# Nanobody substitutions against a RelE/ParE family toxin

The target is a type II toxin-antitoxin system RelE/ParE family toxin from Methylococcaceae.

Target sequence: MNWSVQIKEKAVKSLAKINRKDAETIWHFLENELPTMENPRQKGKALVVEFRGMWRYRIGDYRIICEIQDQKVTVMVIEVEHRSKVYKLH

Starting nanobody, numbered sequentially along the chain: QVQLVESGGGLVQPGGSLRLSCAASGFISRLRLFSWVRQAPGEGFEWVSSIIGKVRVFDGDSAKGRFTTSRDDAKNTLYLQMSNLQPEDTGVYYCATRDIGSGDFEFDSWGQGTQVTVSS

This is the structural model for those sequences.
């Protein structure tokens, strides 16, 4: 494995509220795909405004917001949110 | 339905190391959280660490970085590597588990615990 993946408790709580099938798909990505990437930035996109310095992956209808910690060779999962929760009034 | 058996506790001198094991068996659902929890003499339970599958839950600075949790995928076994142990780490260390979809902090299975004693 190339990268360690860790998850913050807030993101665990978010995943616990997601239906089981979608949660399993996200967990598969976190356990099996993300850690094996040679470059974790080869997929996903940088977040440049509200979450400057963060990275996000799209898995189905969900966004997985991460901090990529190059010196620790670690991807920290900060938040998981449904893409339909994009705030429309900003 | 999940059975947990801890091992690896014992008596160590301050500054020493121990590796605790938690063997899990029975029906294990895919979204199951496993935790290490400890209880010092005369005190309540203290959460030490958690892991879901292969993904560790970030716990801030648990034991100031002295403890590392891991899982052996092939053996359904969790480990707690403890280093630079101090007398205040003395206590009974439990492995516990719950489905991540269950209510907050309601573990549905506990091991018997393993005693860790740090004394000169």
């Amino acid at each position: 494995m190339n990268w360690s993946v860790q998850i913050k408790e807030k993101a665990v709580k978010s995943l616990a509220k997601i239906n089981r099938k979608d949660a399993e798909t996200i967990w598969h990505f976190l356990e099996n795909e993300l850690p094996t990437m040679e470059n974790p930035r080869q997929k996903g996109k940088a977040l440049v405004v509200e979450f400057r310095g963060m990275w996000r992956y799209r898995i189905g209808d969900y966004r997985i917001i991460c901090e990529i910690q190059d010196q620790k060779v670690t991807v920290m999962v900060i938040e998981v949110e449904h893409r339909s929760k994009v705030y429309k009034l900003h | 339905q999940v059975q947990l058996v801890e091992s690896g506790g014992g008596l160590v001198q301050p500054g020493g190391s121990l590796r605790l094991s938690c063997a899990a068996s029975g029906f294990i659902s895919r979204l199951r959280l496993f935790s290490w929890v400890r209880q010092a003499p005369g005190e309540g339970f203290e959460w030490v660490s958690s892991i879901i599958g292969k993904v560790r839950v970030f716990d801030g600075d648990s034991a100031k970085g002295r403890f590392t949790t891991s899982r052996d995928d092939a053996k359904n076994t969790l480990y707690l590597q403890m280093s630079n142990l101090q007398p205040e780490d003395t206590g009974v260390y439990y492995c516990a588990t719950r489905d991540i979809g269950s209510g907050d902090f309601e573990f549905d299975s506990w091991g018997q615990g393993t005693q860790v004693t740090v004394s000169s």

All structures here are computed rather than measured, as is every verdict on whether a substitution strengthens, weakens or maintains binding.

## Trial 1: L31M+F107L

What happens with methionine at binder position 31 in CDR1 and leucine at 107 in CDR3? The pair scores below the reference, the best design so far, which here is the starting nanobody. Binder Leu31 rests against target Arg20, Glu24 and Trp27, and the more flexible methionine also reaches Ala23. Neither residue at 107 touches the target consistently, so the contacts leave the drop unexplained.

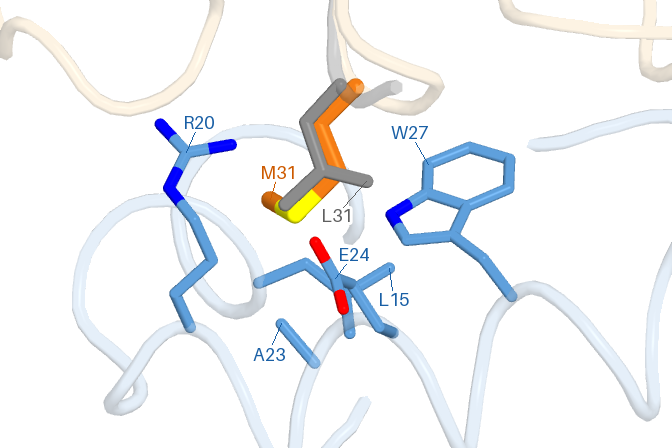
L31M near target Arg20, Ala23, Glu24 and Trp27, with the old side chain gray, the new one orange and target residues blue. The close-ups each come from a single predicted structure, whose polar contacts are dashed; the text counts only contacts that most of the models share.

## Trial 2: I52W

How does tryptophan fare at position 52 in CDR2? It scores far below the reference. Binder Ile52 makes hydrophobic contact with Val12 and Trp27 on the target's helices, whereas the variant has no reliably predicted binding mode. The indole ring is probably too large for this space.

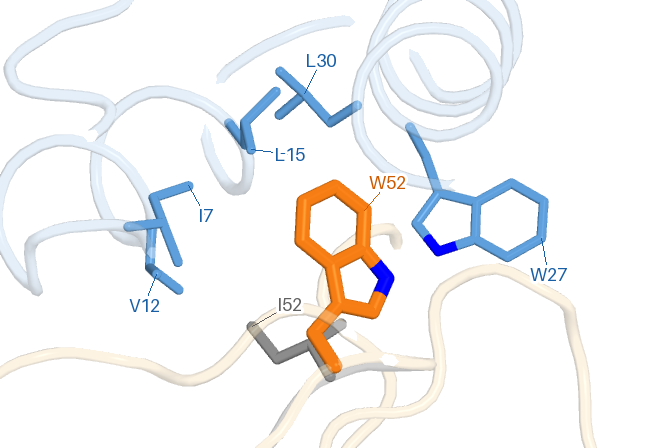
I52W with target Ile7, Val12, Leu15, Trp27 and Leu30.

## Trial 3: V55I+R56K

What comes of isoleucine at 55 and lysine at 56, both in CDR2? Together they score above the reference, and both are carried forward. Binder Val55 lies against target Val5, Gln6, Ile7, Trp27 and Leu30, and isoleucine keeps these neighbors while adding Glu31. Binder Lys56 gives up arginine's contact with target Gln6 but retains the backbone hydrogen bond to Ile7. Fuller occupation of a largely hydrophobic patch may explain the gain, though neither substitution is tested alone.

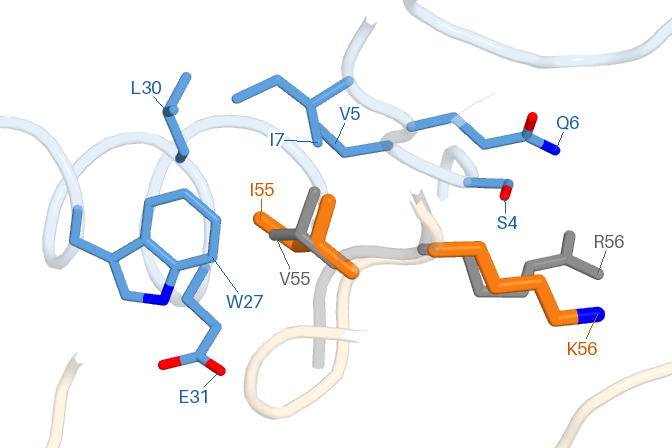
V55I+R56K with target Val5, Gln6, Ile7, Trp27, Leu30 and Glu31.

## Trial 4: F105E

Does replacing phenylalanine with glutamate at 105 in CDR3 matter? The variant scores about level with the reference, which stays unchanged. Neither side chain engages the target steadily, which may be why such different chemistry has so little effect.

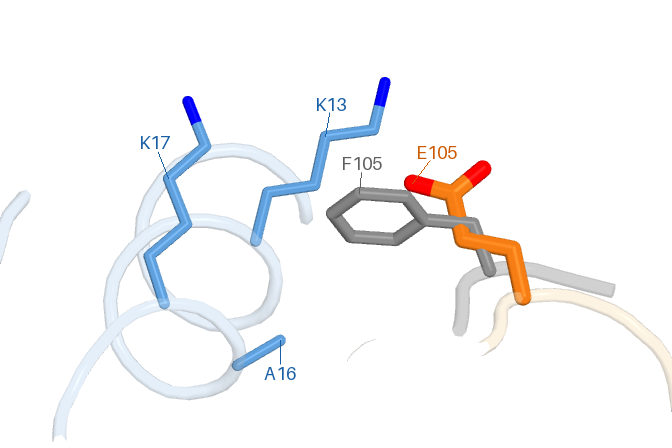
F105E with target Lys13, Ala16 and Lys17.

## Trial 5: V57W

What does tryptophan do at 57 in CDR2? It scores far below the reference. Binder Val57 sits against target Glu9 and Val12, but with tryptophan the complex cannot be modelled with confidence. The site seems to suit a compact side chain better than a bulky ring.

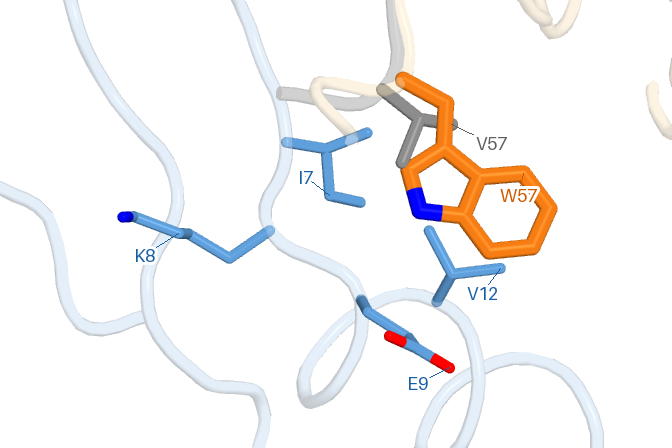
V57W with target Ile7, Lys8, Glu9 and Val12.

## Trial 6: I52L+V57F

How do leucine at 52 and phenylalanine at 57 work together in CDR2? This combination scores far below the reference. Binder Ile52 and Val57 both touch target Val12, with Trp27 and Glu9 as their respective other partners, while the variant finds no dependable placement. A ring at 57 is again a suspect, but the leucine may contribute.

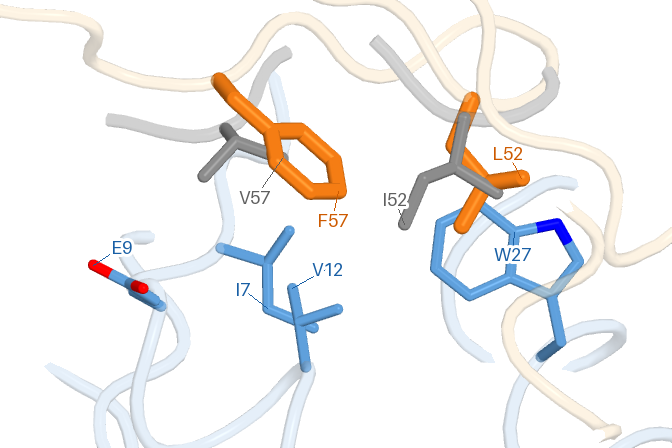
I52L+V57F with target Ile7, Glu9, Val12 and Trp27.

## Trial 7: D99E+I100G

What follows when CDR3 takes glutamate at 99 and glycine at 100? The design scores below the reference. Binder Asp99 forms a salt bridge with target Arg20, which the longer glutamate fails to keep despite its equal charge. Binder Ile100 leans on target Val12, whereas glycine only grazes Val12 and Ala16. Elsewhere, binder Arg98 gains a salt bridge to target Glu9, and binder Leu31 loses target Glu24. The losses apparently outweigh the new charge pair.

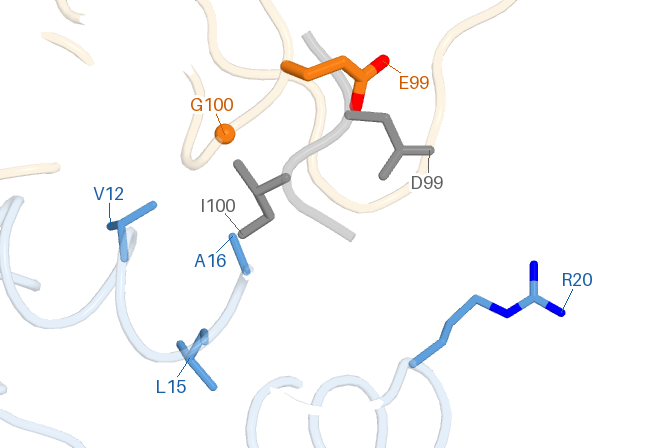
D99E+I100G with target Val12, Leu15, Ala16 and Arg20.

## Trial 8: G53D+R98Y

What is the effect of aspartate at 53 in CDR2 with tyrosine at 98 in CDR3? The result scores far below the reference. Binder Gly53 only brushes target Glu31, binder Arg98 has no lasting target contact, and the variant's position on the toxin is uncertain. Aspartate could crowd or repel Glu31, although the tyrosine cannot be ruled out.

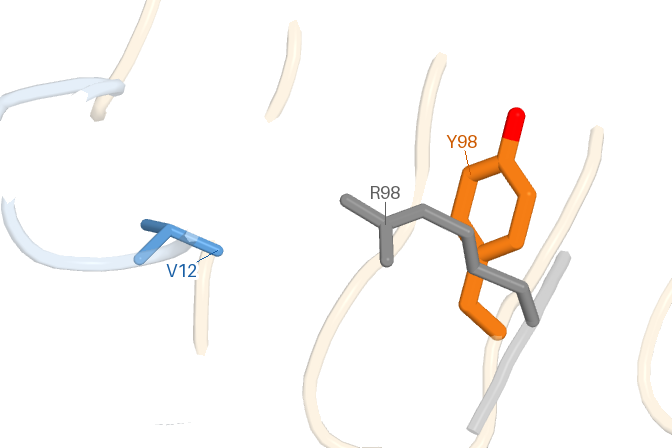
R98Y near target Val12, with the variant laid onto the earlier design's pose.

## Trial 9: L31H+G53D

And if aspartate at 53 comes with histidine at 31 in CDR1? This pairing scores far below the reference, and no convincing complex emerges. Histidine is more polar than binder Leu31 and may suit its site against target Ala23, Glu24 and Trp27 less well. The recurrence of G53D also suggests trouble beside target Glu31, without isolating it.

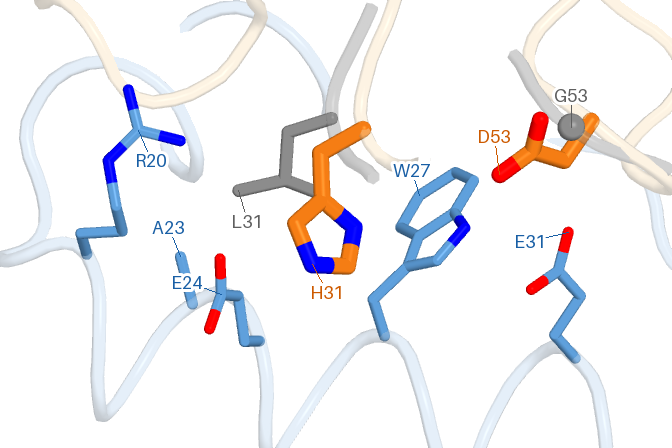
L31H+G53D near target Arg20, Ala23, Glu24, Trp27 and Glu31, with the variant laid onto the earlier design's pose.

## Trial 10: V57F+F58W

How does CDR2 respond to phenylalanine at 57 and tryptophan at 58? The variant scores far below the reference. Binder Phe58 makes a backbone hydrogen bond with target Ile7 and lies against Lys8 and Met76, all on strands. With both positions enlarged, the model offers no trustworthy arrangement. The pattern at 57 points to crowding near target Glu9 and Val12, so tryptophan at 58 cannot be judged separately.

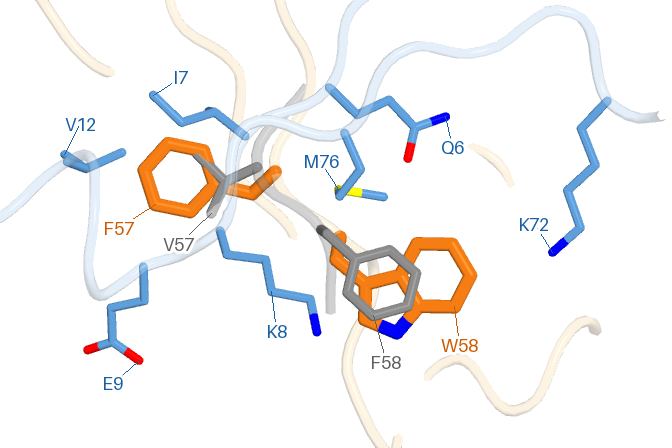
V57F+F58W with target Gln6, Ile7, Lys8, Glu9, Val12 and Met76.

## Trial 11: D99M

What does methionine alone do at 99 in CDR3? It scores far below the reference. The salt bridge from binder Asp99 to target Arg20 disappears, and the uncharged methionine finds no stable partner. Binder Ile100 picks up target Trp27, while binder Lys54 loses its packing against target Glu31. As a single substitution, this is good evidence that Asp99 matters, probably by anchoring CDR3.

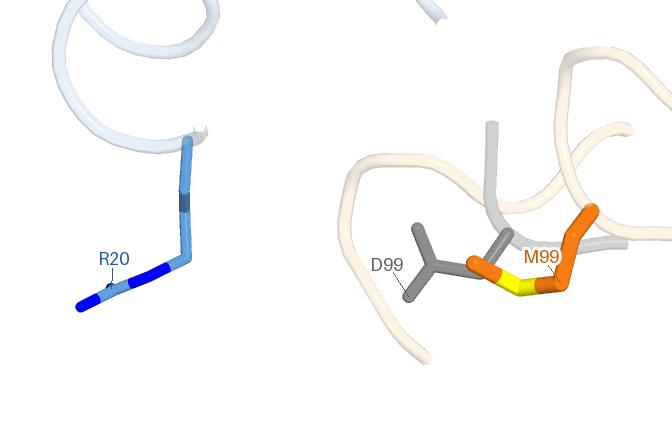
D99M with target Arg20.

## Trial 12: S29N+I52L

Where do asparagine at 29 in CDR1 and leucine at 52 in CDR2 leave the design? It scores below the reference. Binder Ser29 has a faint contact with target Arg20 that asparagine does not maintain. Binder Leu52 meets target Val12 and Trp27 just as isoleucine does. Its different branching may fit less well, but these small contact changes do not settle the cause.

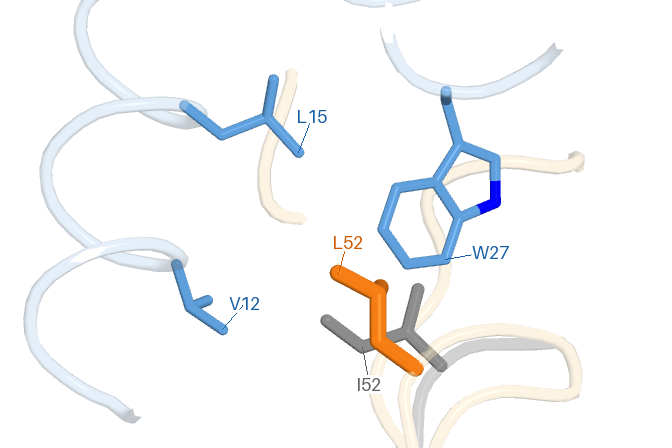
I52L with target Val12, Leu15 and Trp27.

## Trial 13: G101F

What happens when glycine at 101 in CDR3 becomes phenylalanine? The substitution scores above the reference and is carried forward, joining V55I+R56K. Binder Gly101 hardly reaches target Arg20, whereas the ring settles against Ala16, Arg20 and Ala23. The small alanines likely leave room for it, and arginine's long side chain offers a surface to lie along.

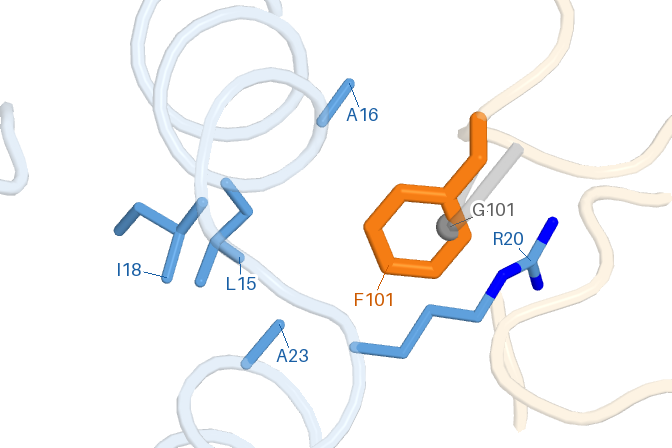
G101F with target Leu15, Ala16, Ile18, Arg20 and Ala23.

## Trial 14: L31P+G53R

How do proline at 31 in CDR1 and arginine at 53 in CDR2 compare? They score far below the reference, with no credible docked structure. Proline restricts the backbone and may undo binder Leu31's fit against target Ala23, Glu24 and Trp27. Arginine would complement target Glu31 in charge, yet variants with either charge at 53 fare poorly. Glycine's size or flexibility may be what counts, though it is never replaced alone.

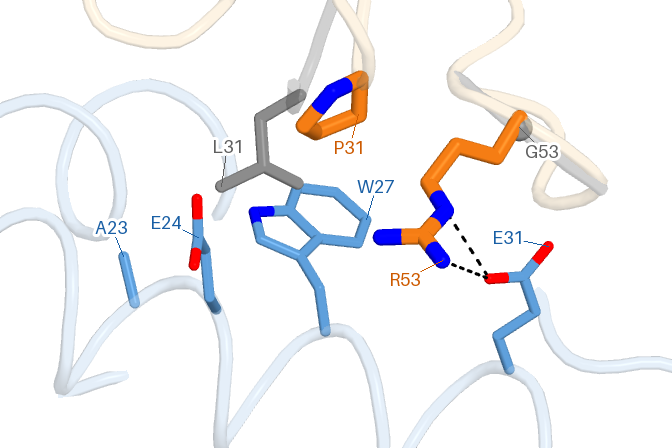
L31P+G53R with target Ala23, Glu24, Trp27 and Glu31.

## Trial 15: I52L+G103L

What about leucine at both 52 in CDR2 and 103 in CDR3? This design scores below the reference. Binder Leu52 preserves the contacts with target Val12 and Trp27, position 103 stays without a regular partner, and binder Ile100 gains target Leu15 and Ala16. These contacts do not account for the decline, but its recurrence with I52L suggests a preference for isoleucine.

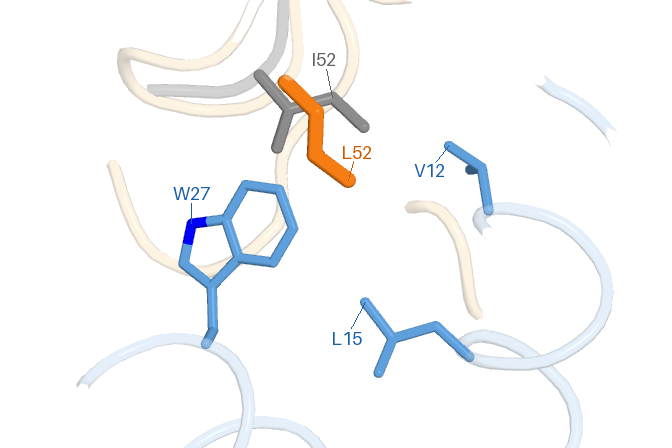
I52L with target Val12, Leu15 and Trp27.

## Trial 16: D99N+F101L

What results from asparagine at 99 and leucine at 101 in CDR3? The pair scores far below the reference. Asparagine resembles binder Asp99 in shape but lacks its charge, and the salt bridge to target Arg20 goes. Binder Leu101 keeps Arg20 but loses the ring's contacts with target Ala16 and Ala23. Binder Leu31 also loses Ala23, while binder Phe105 gains Ala16. Both substitutions plausibly contribute to the fall.

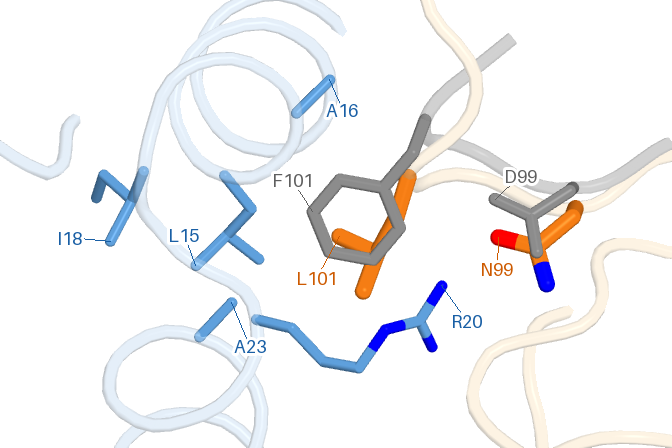
D99N+F101L with target Leu15, Ala16, Ile18, Arg20 and Ala23.

## Trial 17: F58I+E106G

How does isoleucine at 58 in CDR2 fare alongside glycine at 106 in CDR3? The combination scores above the reference, and both substitutions are kept. Binder Ile58 retains phenylalanine's contacts with target Lys8 and Met76 and its backbone hydrogen bond to Ile7. It adds contact with Gln6 and a backbone hydrogen bond to Glu9, perhaps because a beta-branched residue favors strand pairing. Position 106 has no persistent target contact before or after, but binder Ile100 gains target Leu15 and Ala16. Glycine may help CDR3 settle, so the credit cannot be divided.

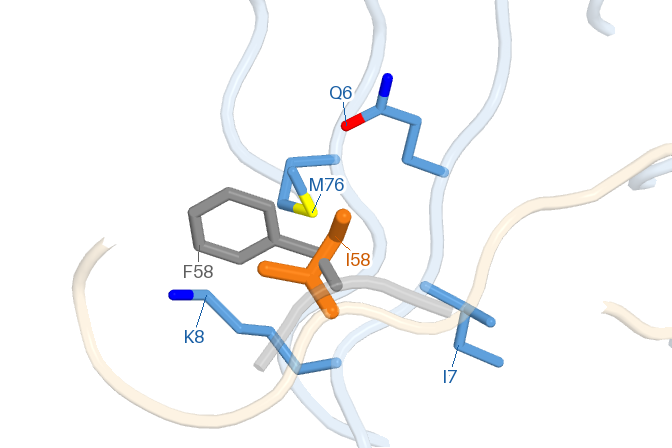
F58I with target Gln6, Ile7, Lys8 and Met76.

## The resulting design

The best design overall carries V55I+R56K+F58I+G101F+E106G. It scores far above the starting nanobody, and its interface is predicted with confidence.

Final sequence: QVQLVESGGGLVQPGGSLRLSCAASGFISRLRLFSWVRQAPGEGFEWVSSIIGKIKVIDGDSAKGRFTTSRDDAKNTLYLQMSNLQPEDTGVYYCATRDIFSGDFGFDSWGQGTQVTVSS

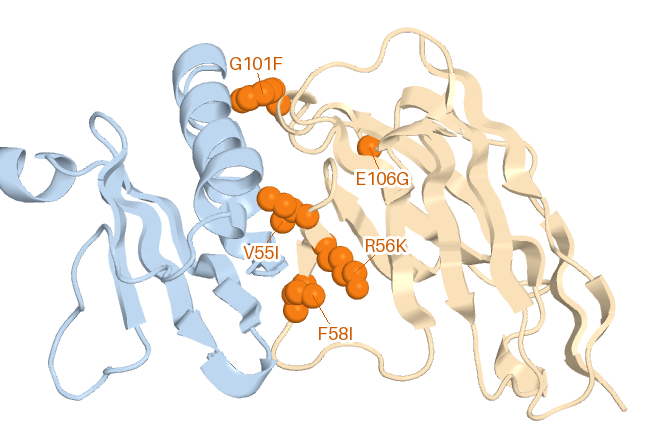
The whole final complex, with the target pale blue, the binder pale orange and side chains that differ from the start as orange spheres.

## What this target wants from a binder

The predictions favor a CDR2 that runs along the target's strand, with backbone hydrogen bonds from binder Lys56 and Ile58 to target Ile7, from Ile58 to target Glu9, and from binder Lys54 to target Glu31. Branched hydrophobic side chains suit this loop: isoleucine at 52 against target Val12 and Trp27, isoleucine at 55 between strand and helix, valine at 57 by Glu9 and Val12, and isoleucine at 58 by Lys8 and Met76.

Along the target's helices, they favor binder Asp99 paired with target Arg20, and an aromatic ring at 101 over Ala16, Arg20 and Ala23. Binder Ile100 covers target Val12, Leu15 and Ala16, while binder Leu31 covers Ala23, Glu24 and Trp27. Binder Arg30 still touches target Glu24, though without its original salt bridge.

The predictions argue against tryptophan at binder position 52, aromatic rings at 57, and losing the salt bridge at 99. On evidence from paired substitutions only, they also discourage leucine at 52 and replacing Leu31 or Gly53. Binder Asp59 remains near the like-charged target Glu9, a possible repulsion that no trial tests.